# Reading a minibinder's interface with a nitrogen fixation protein

The target is a nitrogen fixation protein from Rhodoblastus: MPYDDDLLCPGAPPWTEGAVVFGVVSRVAGRLQVDWLETKTPATPDILALTGDTPPASVLRTAAKCPESCCAHFDGDECQLIGRLVAALAPVASARLPCPIRGECRWFWQEGLAACGRCSQLATQDDHADIALREAARPR

The starting binder has 64 residues: NREEREFLRFLDENADDLEYILIFLRLARRLKIAPGTNSRMARAFRRHRRLLIELIEEDDAAAQ

A model of the two together, with the target as the first chain:
């Protein structure tokens, strides 16, 4: 059973030390959805290279150990980013998707399935994010 | 044949997204997408799996 300080942040970029891939972003016909992996997979250079000239952060969902107090979103007790995302976005109906990191996820530990209903709408790098999403993602 | 005609129609309908489609396919071959996932791309990959894999293999061979 992981302790609080072993939890993963699903918002971590792919170059983070120890990062694992847990999902692939689908962006067909202007729709963004996340396809979940069966198991998490290390974000190795050969996997990141599969995205060619497209930034890996825009097509891969990756997670890494939550840095807690070293993160601008963490207020000493909890992650404020996922709280803001839950407030800013409507949930998608398929929040019960088979996420391979759910049992060790900071966002799930803190917000439950409410987090998952928003996480499935996100890319780590999203150049097309609307202003409400960008404002929710800004550190406070 | 019918399978090939449907595949070509899929490519034509998604021509503006072809680069993303190829990236997704390479990722889907390397990474095991969970069976419960039902995005448009996951469904397209399941429907056209054989022809999409052939396309990627031809593209990879041409790059060599």
């Amino acid at each position: 059973m992981p302790y609080d300080d072993d939890l993963l942040c699903p918002g971590a970029p792919p170059w983070t030390e120890g990062a694992v891939v847990f999902g692939v972003v689908s962006r067909v016909a202007g729709r963004l959805q996340v396809d979940w992996l069966e198991t998490k997979t290390p974000a190795t250079p050969d996997i990141l290279a599969l995205t060619g000239d497209t930034p890996p952060a825009s097509v891969l969902r990756t997670a890494a150990k939550c840095p807690e107090s070293c993160c601008a979103h963490f207020d000493g007790d909890e992650c404020q980013l996922i709280g803001r995302l839950v407030a800013a976005l409507a949930p998608v109906a398929s929040a019960r998707l088979p996420c391979p990191i759910r049992g060790e996820c900071r966002w799930f530990w803190q917000e439950g399935l409410a987090a998952c209903g928003r996480c499935s709408q996100l890319a780590t790098q999203d150049d097309h994010a609307d202003i409400a999403l960008r404002e929710a993602a800004r550190p406070r | 044949n019918r399978e090939e005609r449907e595949f070509l129609r899929f490519l034509d309908e998604n021509a503006d997204d072809l680069e993303y489609i190829l990236i997704f396919l390479r990722l889907a071959r390397r990474l095991k997408i969970a069976p419960g996932t039902n995005s448009r791309m996951a469904r397209a990959f399941r429907r056209h799996r054989r022809l999409l894999i052939e396309l990627i293999e031809e593209d990879d061979a041409a790059a060599q």

The target's site combines a hydrophobic patch, including Val24, Leu50, Val59 and Leu60, with strands bearing the polar Ser26, Gln33 and Asp35. The binder meets it mainly through helix 2, the following loop and the start of helix 3.

All structures and mutation effects here come from computer predictions, not measurements. Each design is made from and compared with the baseline, the best design so far, which is initially the starting binder.

## The loop and the start of helix 3

Design 1 is M41T. The binder's Met41 rests against target Ser26 and Val28. With threonine here, would the binder hold on more firmly?

Prediction: No, about as firmly as before, so the baseline stays. Thr41 hydrogen-bonds to target Ser26, which may offset the lost packing.

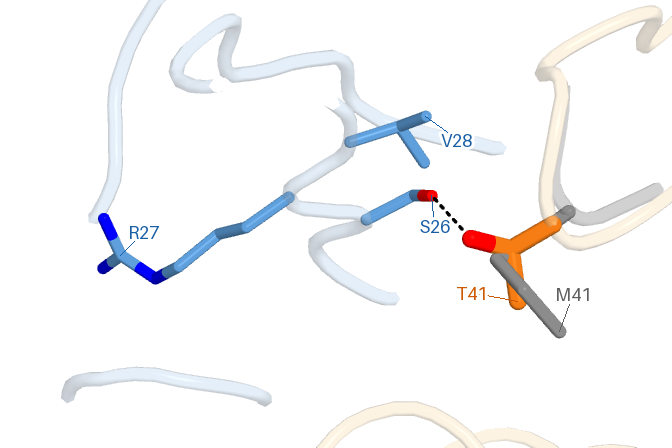
M41T beside target Ser26, Arg27 and Val28, with the old side chain gray, the new one orange and target residues blue. Only one of the repeated predictions is pictured each time, with dashes for its possible hydrogen bonds; the text goes by what most predictions agree on, which may be fewer bonds.

Design 2 is K32R/A42N. Binder Lys32 lies against target Glu38, their backbones hydrogen-bonded, while binder Ala42 grazes target Asp35. How does the pair look for binding?

Prediction: Unremarkable, with binding essentially unchanged and neither mutation kept. Both new residues repeat the old contacts, though binder Ile33 leaves target Val24. A backbone bond plausibly cares little which basic side chain accompanies it.

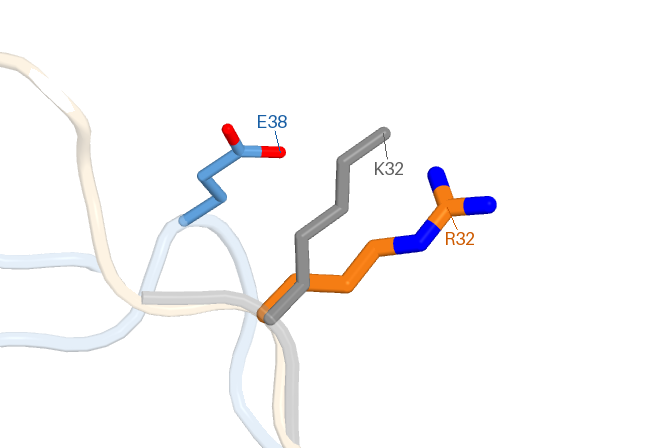
K32R beside target Glu38.

Design 3 is A34M. Binder Ala34 shares a backbone hydrogen bond with target Trp36 and touches target Glu38. Is methionine harmful or helpful to the complex?

Prediction: Neither, and alanine stays. Met34 preserves those contacts and reaches target Leu37 and Pro98, while binder Met41 loses target Ser26. The gains and losses may cancel.

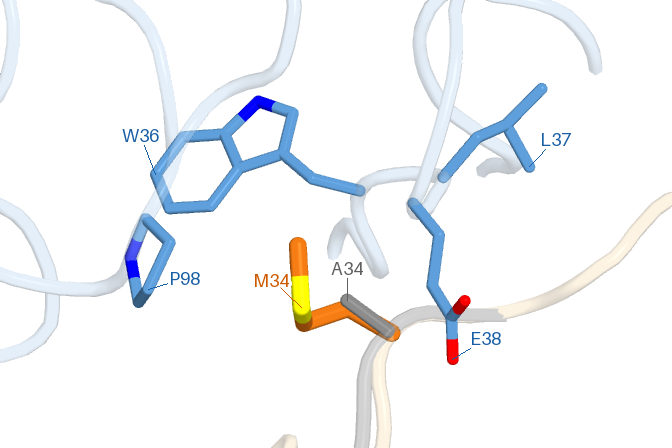
A34M with target Trp36, Leu37, Glu38 and Pro98.

Design 4, A42K, replaces the binder alanine that skims target Asp35. Would a lysine near that acid tighten the hold?

Prediction: No, the hold is about the same, and the baseline stands. Lys42 finds no lasting partner, and binder Ser39 and Met41 slip from target Gln33 and Ser26, respectively. Nearby opposite charges do not guarantee a salt bridge.

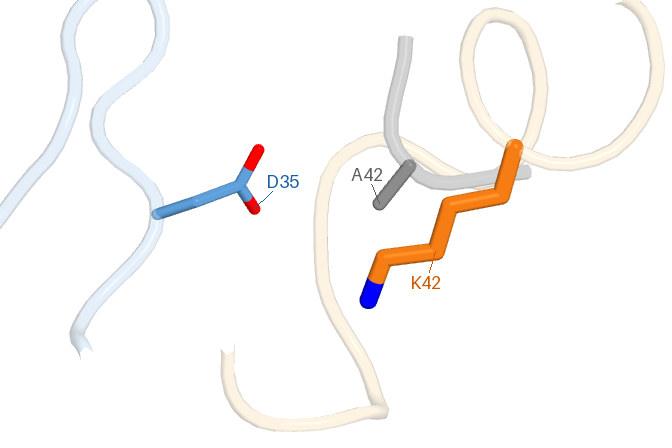
A42K near target Asp35.

## Helix 2 and the hydrophobic patch

Design 5 is R26F/R30M. Binder Arg26 only brushes target Leu50, whereas binder Arg30 forms a salt bridge with target Asp46 and leans on Ile47 and Leu50. How do two hydrophobic replacements look for binding?

Prediction: Poor; binding deteriorates, and both are dropped. The binder cannot be placed reliably, so there are no contacts to explain the decline or assign it to either mutation.

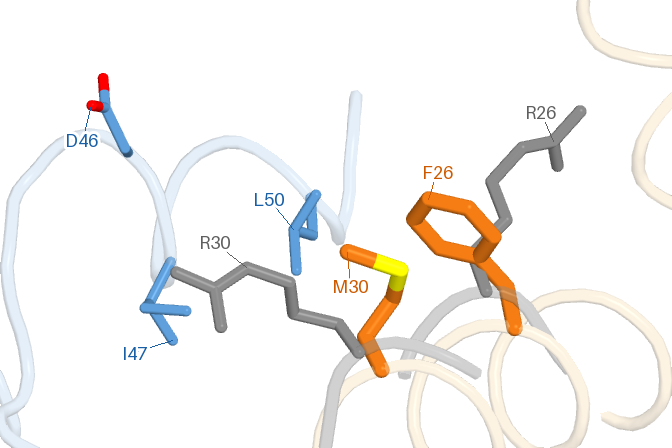
R26F/R30M with target Asp46, Ile47 and Leu50.

Design 6 is F24W. The ring of binder Phe24 sits against target Val24 and Asp35. Is a larger aromatic harmful or helpful?

Prediction: Helpful, by a wide margin, and this becomes the baseline. Trp24 keeps both contacts, extends to target Ser26 and hydrogen-bonds to Asp35. Tryptophan probably suits this partly polar spot because it combines a broad ring with an NH donor that phenylalanine lacks.

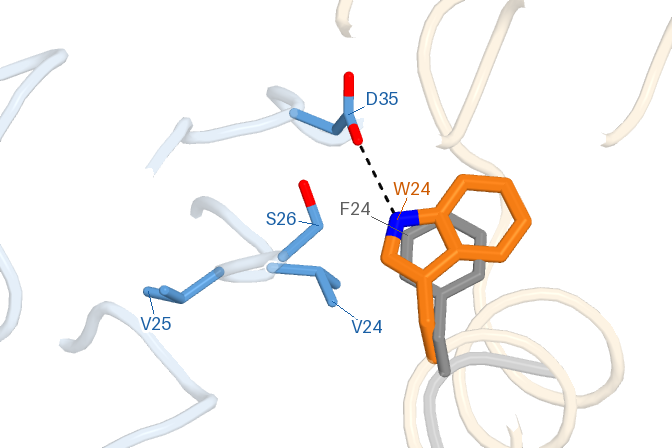
F24W among target Val24, Val25, Ser26 and Asp35.

## Around the target's strands

Design 7 is N14K/A42H. Binder Asn14, in helix 1, hydrogen-bonds to the backbone of target Ala29, and binder Ala42 hardly reaches target Asp35. Would these mutations give a firmer grip?

Prediction: No, a far weaker one, and neither is kept. Neither new side chain finds a steady partner. Binder Trp24 loses its packing against target Val24 and Ser26, while binder Asn38 gains hydrogen bonds to target Ser26 and Asp35. This suggests a wider rearrangement, which either mutation could cause.

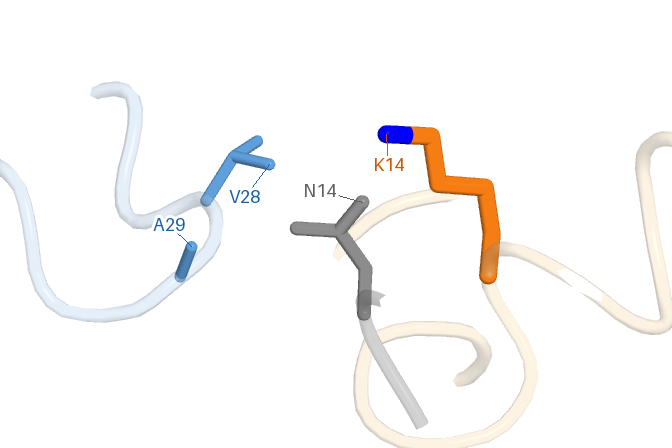
N14K near target Val28 and Ala29.

Design 8 is W24M/G36I. Binder Trp24 spans target Val24, Ser26 and Asp35, while binder Gly36 lightly touches target Leu97. How does this combination look for binding?

Prediction: Very poor; binding falls sharply, and the baseline stays. Met24 retains only target Val24. Ile36 meets target Asp35, but binder Ile33 loses its contact with that residue and binder Thr37 its hydrogen bond. Removing the ring and crowding the loop may both contribute.

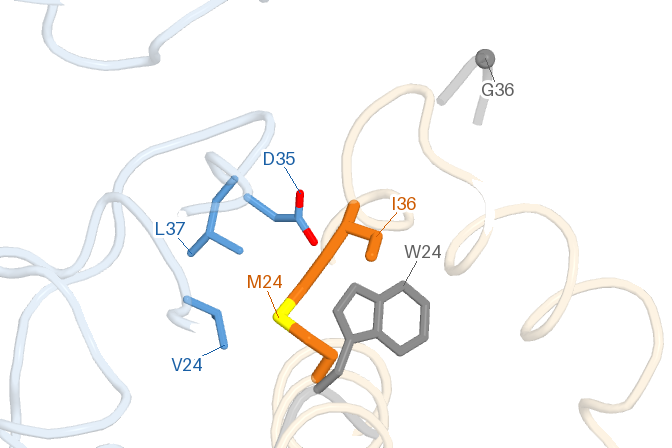
W24M/G36I with target Val24, Asp35 and Leu37, the old binder laid onto the new pose.

Design 9 is T37R. Binder Thr37 nestles against target Asp35 and hydrogen-bonds to it. Does arginine harm or help the complex?

Prediction: It harms it greatly and is discarded. Arg37 makes no salt bridge with target Asp35, forming a backbone hydrogen bond with target Glu38 instead. Binder Ile33 and Ser39 lose their packing against target Asp35 and Gln33, respectively. The long side chain probably does not fit where threonine sits.

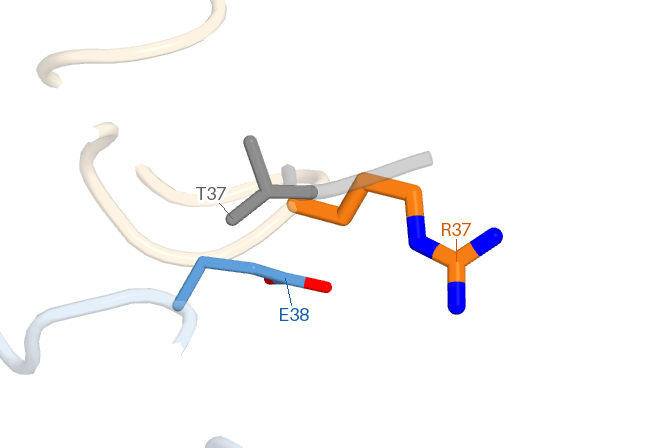
T37R with target Glu38, the old binder superimposed on the new pose.

Design 10 is W24F/M41L. Binder Trp24 and Met41 both touch target Ser26, the former also engaging Val24 and Asp35, the latter Val28. With phenylalanine and leucine, would the binder hold more firmly?

Prediction: No, much less firmly, so the baseline remains. Phe24 touches only target Val24, and Leu41 only target Val28. Design 6 points to the missing tryptophan as the likely cause, though leucine is not tested alone.

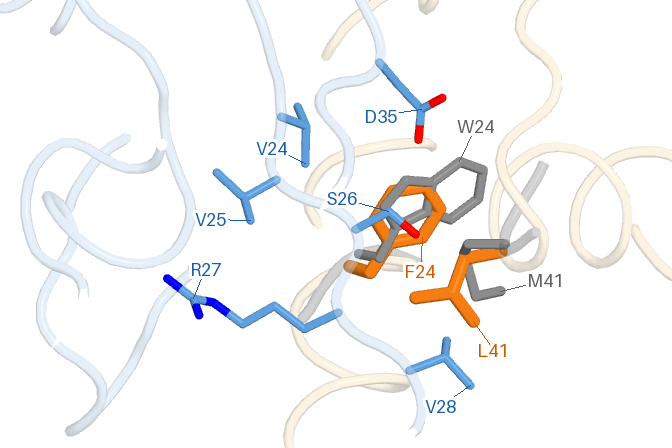
W24F/M41L with target Val24, Ser26, Val28 and Asp35.

## Where helix 2 meets the loop

Design 11 is R30V/T37A. Binder Arg30 pairs with target Asp46 and lies along Ile47 and Leu50, while binder Thr37 hydrogen-bonds to target Asp35. How do two smaller, nonpolar residues look for binding?

Prediction: Promising; binding improves, and both join Trp24 in the baseline. Val30 touches target Leu50, and Ala37 sits against target Asp35. The salt bridge and hydrogen bond thus appear dispensable, but the contacts do not explain the gain, and neither mutation can be credited alone.

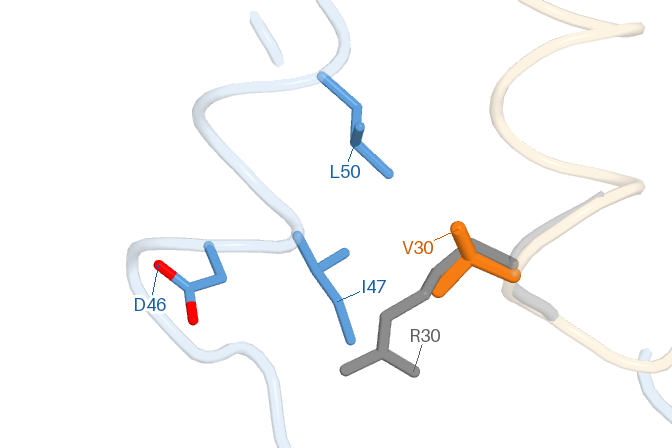
R30V with target Asp46, Ile47 and Leu50.

Design 12 is W24L/L31V. Binder Trp24 covers target Val24 and Ser26 and bonds to Asp35, while binder Leu31 contacts target Leu37 and Thr41. Is shrinking both harmful or helpful?

Prediction: Very harmful, and neither is carried forward. No dependable bound structure emerges to show why. The result fits the other replacements of Trp24, although shortening Leu31 may add to the cost.

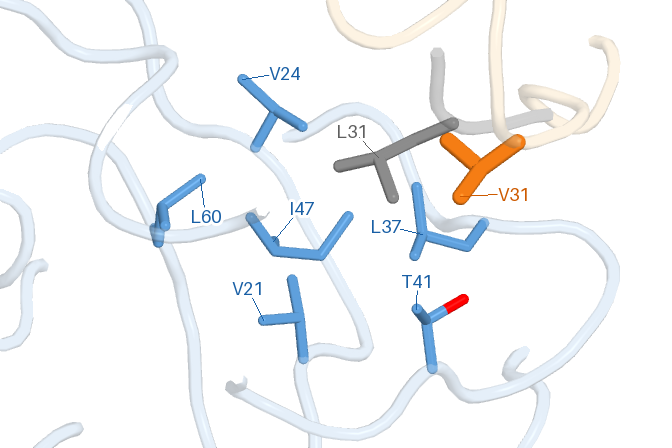
L31V among target Val21, Val24, Leu37, Thr41, Ile47 and Leu60.

## The flanks of the interface

Design 13 is K32L/R40E. In this baseline, binder Lys32 has a salt bridge as well as its backbone bond to target Glu38. Binder Arg40 lies against target Val28, Ala29 and the similarly charged Arg31. Would changing these charges strengthen the hold?

Prediction: No, it stays about level, and the baseline is retained. Leu32 keeps the backbone bond but gives up the salt bridge. Glu40 pairs with target Arg31, and binder Asp17 with target Arg27, so the exchanges may balance.

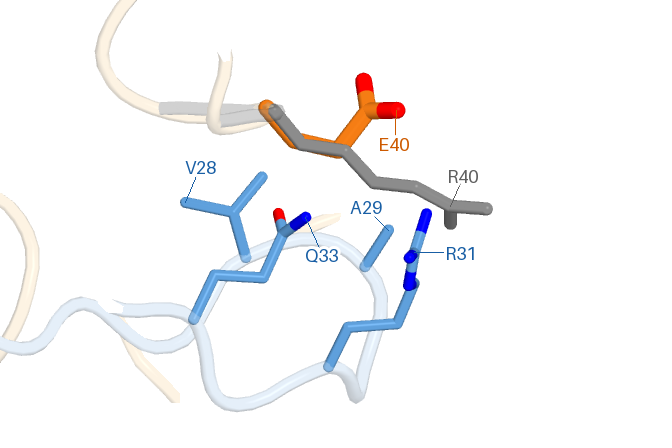
R40E with target Val28, Ala29, Arg31 and Gln33.

Design 14 is Y20H/M41E. Binder Tyr20 rests on target Arg27 and Val59, and binder Met41 on target Ser26 and Val28. How does this pair look for binding?

Prediction: Poor; binding weakens, and both are set aside. His20 and Glu41 hydrogen-bond to the target backbone at Val25 and Arg27, respectively, but Glu41 sits near the target's negative Asp35. Binder Leu27 also loses target Val24, and binder Asn14 its bond to target Ala29. Repulsion and lost contacts may outweigh the new bonds.

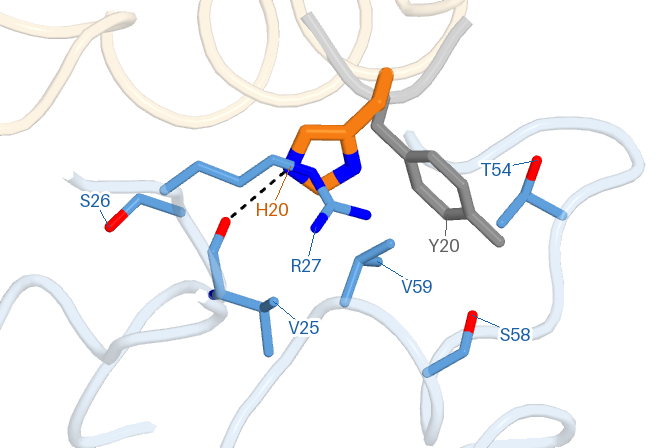
Y20H with target Val25, Arg27, Val59 and their neighbors.

Design 15, K32H, replaces the binder lysine that engages target Glu38 through both backbone and side chain. Is histidine harmful or helpful?

Prediction: Neither; it is roughly neutral, and lysine stays. His32 keeps only the backbone bond, suggesting that the side chain contributes little here.

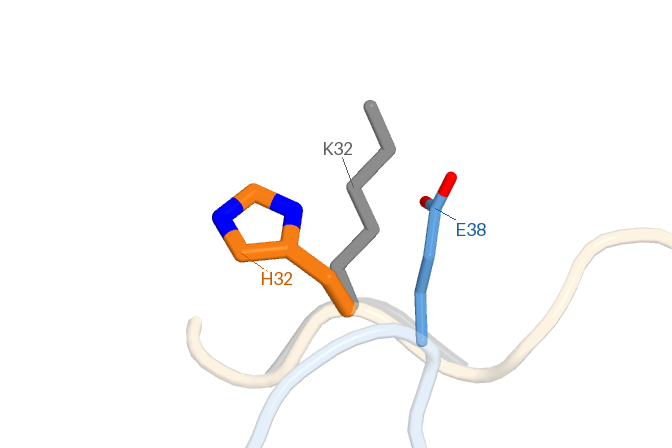
K32H beside target Glu38.

Design 16 is I56V. Binder Ile56, in helix 3, has no persistent contact with the target. Would valine make the binder hold more firmly?

Prediction: No, about as firmly, and the baseline is unchanged. Val56 also stays clear of the target, which probably explains the indifference.

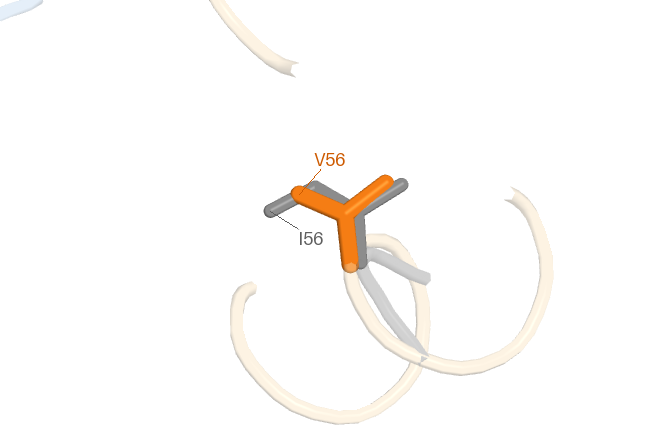
I56V, with no target residue close enough to draw.

## What this target wants from a binder

The best overall is design 11, carrying F24W/R30V/T37A. Its interface is modelled with confidence, and it is predicted to bind far better than the starting binder.

Its sequence is: NREEREFLRFLDENADDLEYILIWLRLARVLKIAPGANSRMARAFRRHRRLLIELIEEDDAAAQ

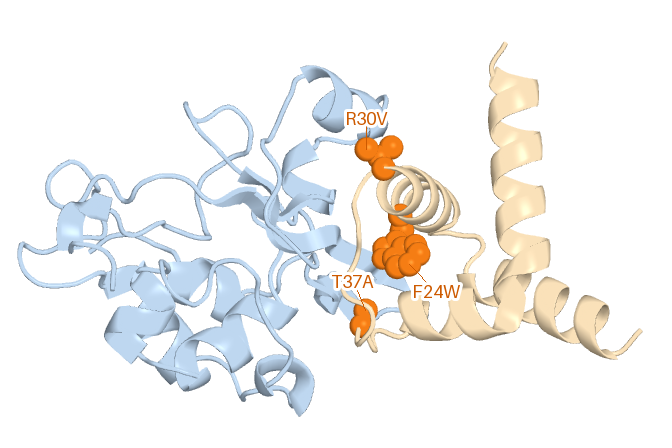
The final complex, with the target pale blue, the binder pale orange and the side chains changed by F24W/R30V/T37A as orange spheres.

Above all, the predictions favor tryptophan at binder position 24, covering target Val24 and Ser26 while donating a hydrogen bond to Asp35. Around it, binder Tyr20, Ile23, Leu27, Leu31 and Ile33 supply aromatic and aliphatic packing, though none is varied alone. Valine at 30 and alanine at 37 are favored as a pair.

The binder's loop holds target Glu38 and Trp36 through the backbone at positions 32 and 34, where the side chains tried make little predicted difference. Binder position 41 accepts methionine or threonine against target Ser26, while the changes at 42 and 56 offer no gain.

The predictions argue against replacing the binder's Trp24 or putting a bulky arginine at 37, and against the pairs R26F/R30M, N14K/A42H and Y20H/M41E. At this site, they seem to reward a side chain that fits more than an added charge.